Designing a minibinder against a YokU family protein

The surface covered by this binder belongs to a YokU family protein from Bacillaceae. It spans several strands, their neighbouring loops and a stretch of helix, mixing aromatic and aliphatic side chains with many acidic ones.

Target sequence: MQCKWCNSVNAFDSLEPAYWELPDGTRAVEMKDVPSIKCPDCDMVYIEEDMIEKIETHLMLINTKNLGATFTFKEFMDQPTLLKKNYFALNENS

Starting binder, 89 residues: GRTHIVSQPARPAPGAPDPDLRARNIIILIRDGRARVQAEVDGKPFVTPWRRADDRLRRIVEDDRRVLRIRVFGLEFEADRDNVRVIDN

Predicted complex (target, then binder):
Amino acid sequence: MQCKWCNSVNAFDSLEPAYWELPDGTRAVEMKDVPSIKCPDCDMVYIEEDMIEKIETHLMLINTKNLGATFTFKEFMDQPTLLKKNYFALNENS
Amino acid sequence: GRTHIVSQPARPAPGAPDPDLRARNIIILIRDGRARVQAEVDGKPFVTPWRRADDRLRRIVEDDRRVLRIRVFGLEFEADRDNVRVIDN
């Protein structure tokens, strides 16, 4: 596939660890096995924008207090989600 | 190109990468007056949440003549222009 940085056609799908700052800014986490793009020609590793939006949307819909500092993308996506209007009732700050 | 973290923020988020680590391949997405950053730090993507894009960030990123200083969410990066992409949707 095409690398967004160097336009190489040799970029490929990979599962990579990533650091992720939580939306409330209280901490960053390491998320393992995140679907990512790796380019062997410029050494870039990056996450596609639609995947970032998916992850950030999910972060707004789950209770993050029980995830800890390190977890996999699968563990993250398997967290129960809340209806958007109900997540404020859980007091997600801190 | 090369990018590095130039200065330490007042209080980085716990779990954030060491601010002395080199950052590169910085992508700034701007949408509806908000900005998000993805940077490669220590060989890993580091992703920030959406926050309000301030006018300083927009002006600095639009300056194509020099190394940029980008402050995002308690971290400050210094980046060569060639290692920064701005996507304004």

All structures and outcomes here are computed, and none has been tested experimentally. Each design mutates the template, meaning the best binder so far. The starting binder cannot be placed on the target with confidence.

Design 1, E40D, is predicted to leave binding unchanged. Shortening this acidic side chain in the binder's third strand still gives no reliable placement, and the template stays.

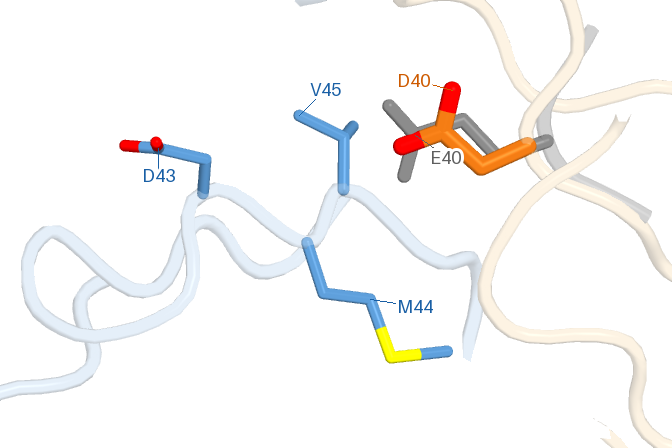
E40D near target D43, M44 and V45, with the old side chain gray, the new one orange and target residues blue. These views use one predicted model apiece and draw its polar contacts as dashes; the discussion ignores those that don't recur across predictions.

What A13T, P14M and I26Y produce in design 2 is essentially unaltered predicted binding. All three lie in loops, and the binder's position remains too uncertain to assign contacts. None is kept.

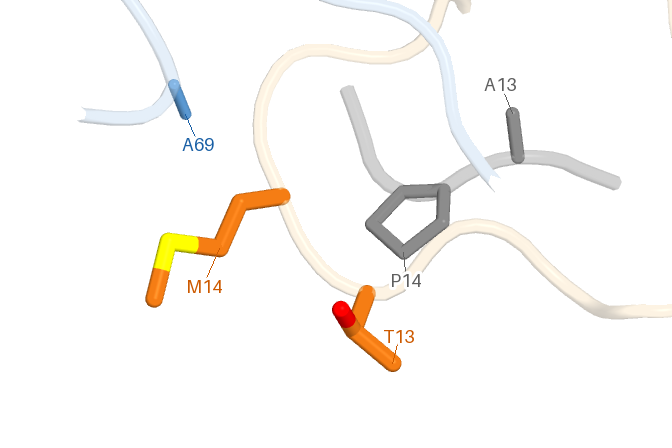
P14M and A13T near target A69, with the old binder overlaid on the new pose.

In design 3, P45L and R81V shift predicted binding favorably. The binder now settles on the target. L45, in its fourth strand, forms backbone hydrogen bonds with target P17 and Y19 and rests against A18, V45, Y46 and I47. Leucine supplies the backbone NH that proline lacks, plausibly allowing strand pairing. V81, in a loop, makes no lasting contact, although its contribution is not tested separately. This becomes the template.

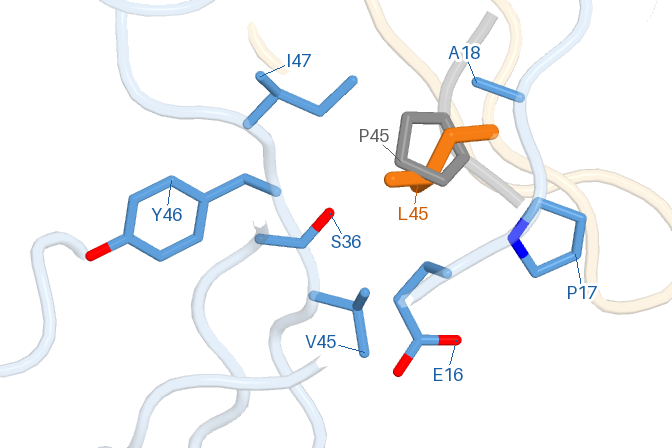
P45L beside target P17, A18, V45, Y46 and I47.

When design 4 introduces L45P, L75Q and N83D, modelled binding declines and the placement becomes uncertain again. In the template, binder L75 lies against target Y19 and N83 grazes target W5. Restoring proline probably disrupts the strand pairing, but the other mutations may share the blame. All are dropped.

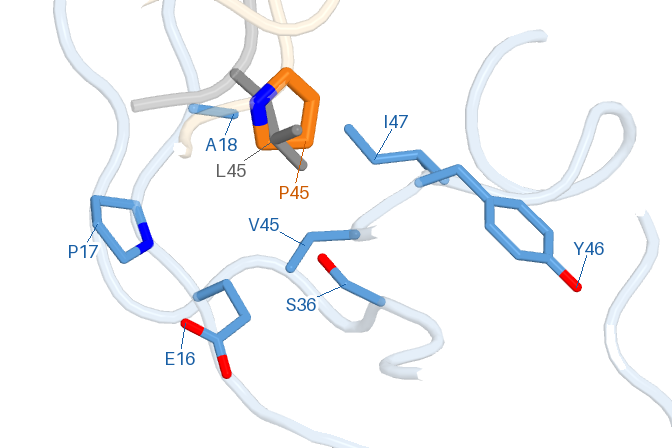
L45P beside target P17, A18, V45, Y46 and I47.

For design 5, A16Q, predicted affinity stays level. Neither residue at this loop position engages the target consistently. Binder K44 loses its contact with target Y19 at no evident cost, and the template stays.

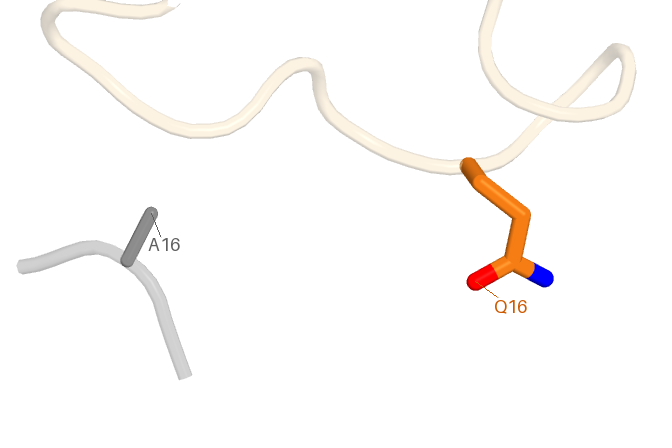
A16Q with the old binder overlaid on the new pose and no target residue close enough to draw.

Design 6, R36Y, is predicted to weaken binding. In the template, this third-strand arginine leans on target I52 and forms a salt bridge with E56, both in the helix. With tyrosine, no dependable pose remains, suggesting that this acidic patch needs the positive charge. Arginine stays.

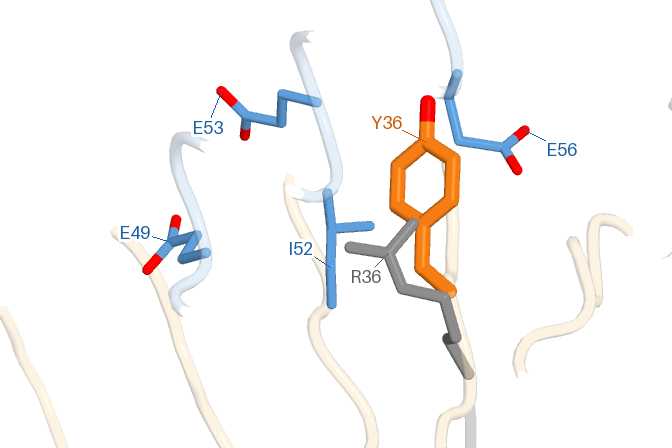
R36Y facing target E49, I52, E53 and E56.

What I27P, P49L and F73W produce in design 7 is much weaker predicted binding, with no settled placement. In the template, binder I27 contacts target M44 and Y46, P49 touches target E21, and F73 lies across target E21, A28 and nearby residues. Proline could break the second strand and tryptophan could crowd its site, but the effects cannot be separated. None is kept.

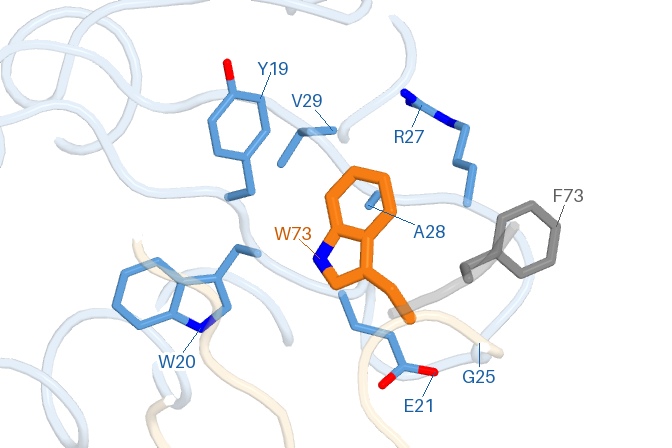
F73W beside target Y19, W20, E21 and A28.

In design 8, S7L and F46I shift predicted binding sharply for the worse, again leaving the pose uncertain. Binder S7, in a loop, only brushes target W5, while fourth-strand F46 rests on target Y19. Losing a ring against that tyrosine is a plausible cause, though S7L may contribute. Both are discarded.

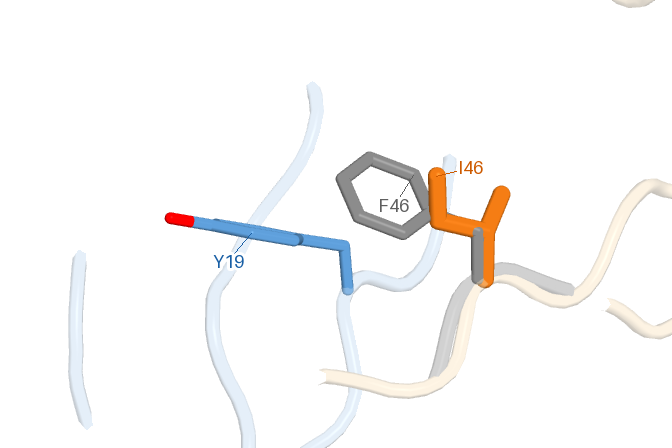
F46I beside target Y19.

When design 9 introduces D82R, modelled binding improves. Neither residue at this loop position holds a target contact, so there is no direct explanation, though a more positive binder may suit this acidic target. Elsewhere, binder R36 gains a salt bridge with target E49 and I5 meets target W5, while L45 loses target V45 and R85 loses its packing against W5. D82R joins the template.

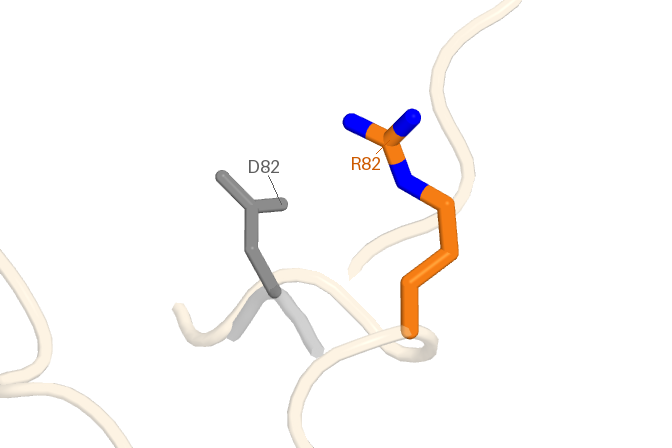
D82R with the old binder overlaid on the new pose and no target residue near enough to show.

For design 10, P49S, predicted affinity rises. Proline in this loop merely touches target E21. Serine hydrogen-bonds to E21 through both backbone and side chain and also contacts target P23, so a small polar residue appears to fit well. Binder W50 gains a hydrogen bond to target E56, although F73 loses one to E21. P49S is carried forward.

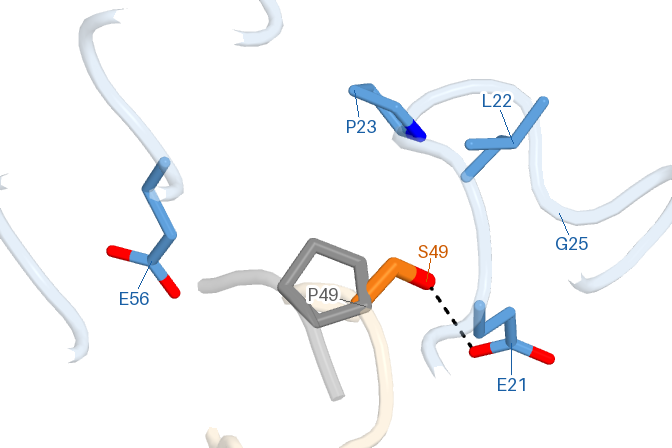
P49S beside target E21, L22 and P23.

Design 11, with V41I, F46H and I60D, is predicted to strengthen binding. Strand positions 41 and 60 have no stable target contact before or after, and H46 keeps a ring against target Y19. Nearby, binder K44 gains contact with target P17 and a salt bridge with E30, while L45 regains target V45. No single mutation can be credited, and all three enter the template.

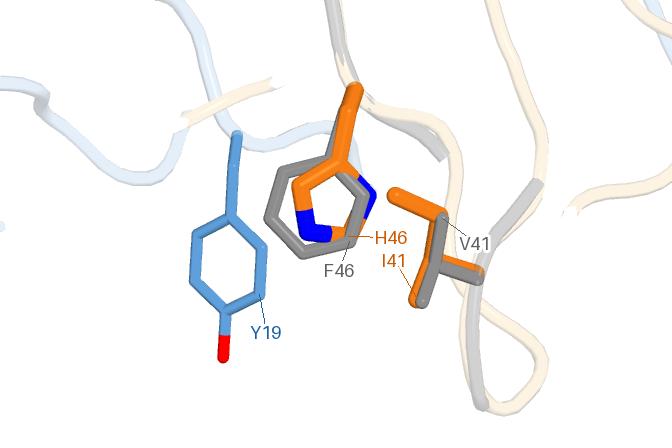
F46H and V41I, shown with target Y19.

What K44R produces in design 12 is little change in predicted binding. Arginine in this fourth-strand position keeps the salt bridge with target E30, loses contact with P17 and adds a hydrogen bond to Y19. Either positive side chain seems to serve, and the template retains lysine.

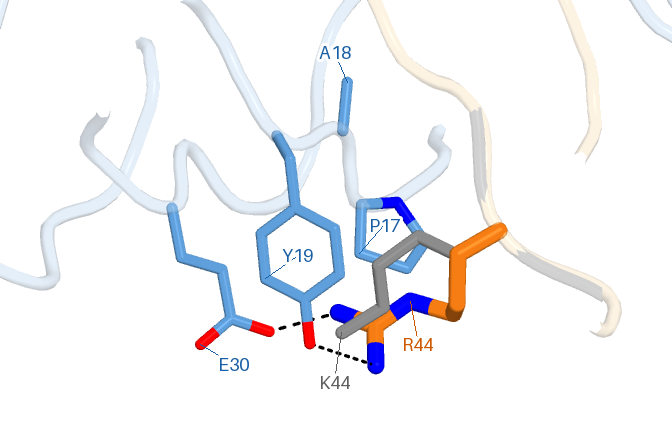
K44R among target P17, Y19 and E30.

In design 13, R24T and F73Y shift predicted binding strongly for the worse. Threonine loses the hydrogen bond that the binder's loop residue R24 makes to the backbone of target D43. Tyrosine at 73 keeps target E21 and A28 and touches R27, but leaves Y19 and W20. The K44 salt bridge to target E30 also disappears. Either mutation could be responsible, and neither is kept.

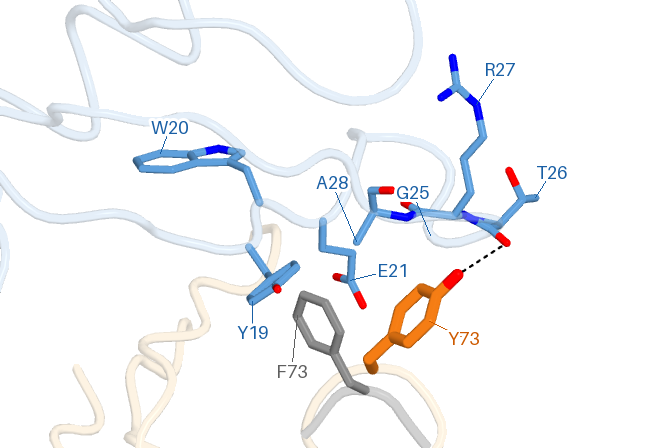
F73Y beside target Y19, W20, E21, R27 and A28.

When design 14 introduces S7R, H46F and S49P, modelled binding declines steeply. Binder R7 sits more firmly on target W5, and F46 still meets Y19, but P49 cannot make serine's hydrogen bonds to target E21. That loss agrees with design 10, though it may not explain the whole drop. The template stays.

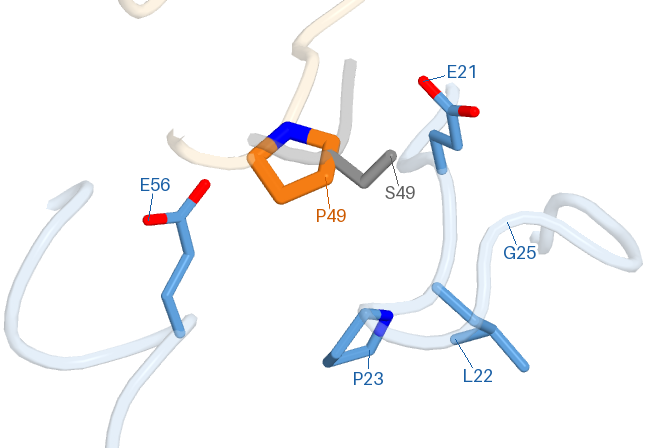
S49P beside target E21, L22 and P23.

For design 15, N25H, predicted affinity falls. Histidine in this loop keeps asparagine's contact with target M44 and adds D43, but binder R24 loses its hydrogen bond to the D43 backbone, and R56 its salt bridge with target E21. The bulkier ring may displace its neighbour, so an added contact need not help. Asparagine stays.

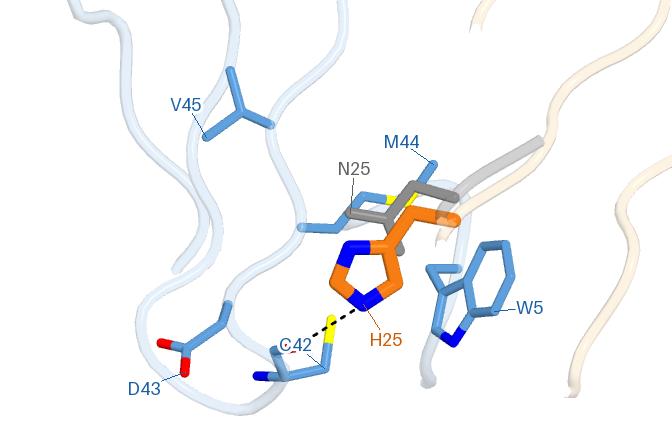
N25H beside target D43 and M44.

Design 16, with S7E, K44R and F73M, is predicted to weaken binding greatly. Binder E7 still only skims target W5, and R44 makes the same contacts as in design 12. M73 keeps target E21 and A28 but loses Y19 and W20. New polar contacts from binder S49 and R51 do not compensate. Since K44R alone is tolerated, suspicion falls on the other two mutations. None is kept.

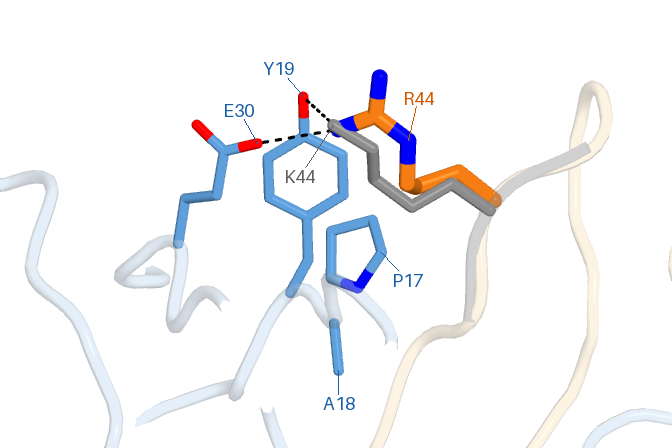
K44R among target P17, Y19 and E30.

What S7W and S49W produce in design 17 is far weaker predicted binding. Binder W7 hardly reaches target W5. W49 keeps the backbone hydrogen bond to target E21 and spreads onto E56, L59 and M60, but gives up serine's side-chain hydrogen bond. Its bulk may strain the fit, although S7W could also be at fault. Both are dropped.

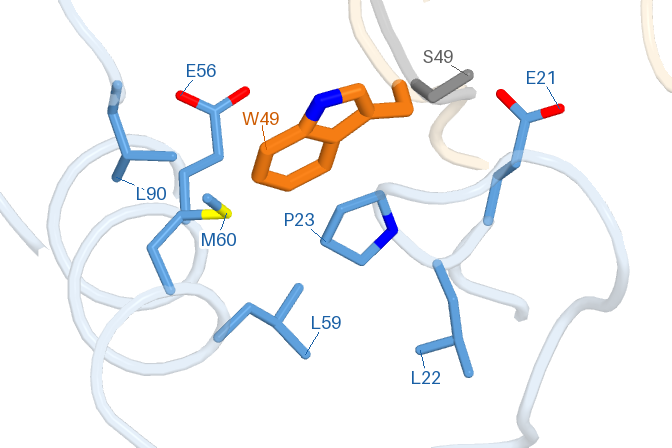
S49W among target E21, P23, E56, L59 and M60.

In design 18, R36W and F73M shift predicted binding unfavorably. Binder W36 still contacts target I52 but forfeits the salt bridges with E49 and E56, while M73 again loses target Y19 and W20. Both losses echo earlier designs, and their shares are unknown. The template stays.

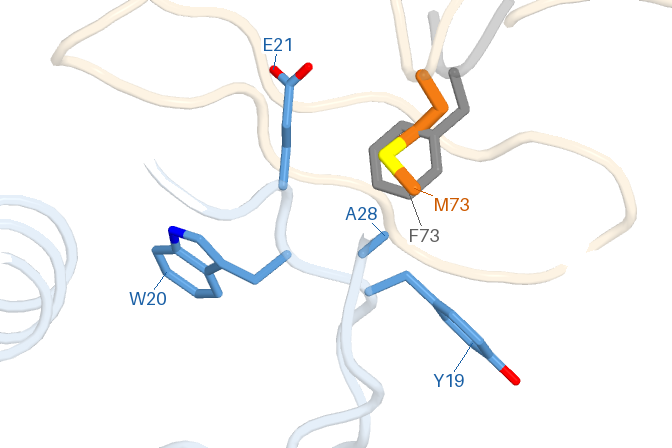
F73M beside target Y19, W20, E21 and A28.

The best binder overall is design 11, carrying V41I, P45L, F46H, P49S, I60D, R81V and D82R. It is confidently placed and predicted to bind far better than the start.

Final sequence: GRTHIVSQPARPAPGAPDPDLRARNIIILIRDGRARVQAEIDGKLHVTSWRRADDRLRRDVEDDRRVLRIRVFGLEFEADVRNVRVIDN

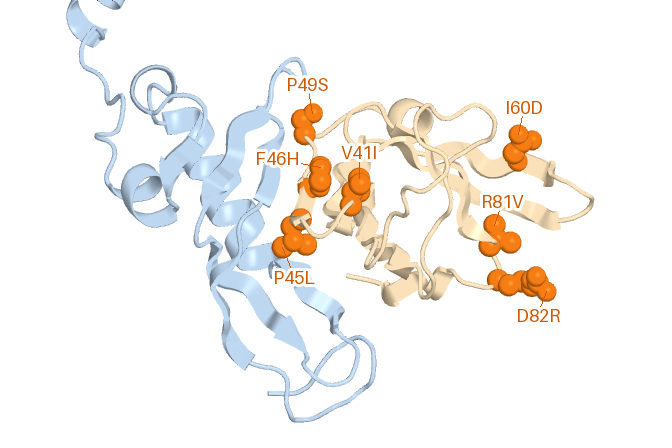
The final complex, with the target pale blue, the binder pale orange and side chains that differ from the start as orange spheres.

The predictions favor a binder that pairs its fourth strand with target Y19 through E21, using the backbones of L45 and V47. Position 45 suits a hydrophobic side chain against target A18, V45 and I47, position 46 a ring against target Y19, and position 49 a small hydrogen-bond donor for target E21. Phenylalanine at 73 covers target Y19, W20, E21 and A28. Positive side chains meet the surrounding acids: binder R36 for target E49 and E56, R31 for E53, R56 for E21, and lysine or arginine at 44 for E30. At the edge, binder R24 and a compact N25 suit target D43 and M44.

The predictions argue against proline at binder positions 45 and 49, aromatic replacements for R36, and histidine at 25. Replacing S7 or F73, or putting a large residue at 49, also accompanies weaker predicted binding, but only alongside other mutations, so those cautions are less certain.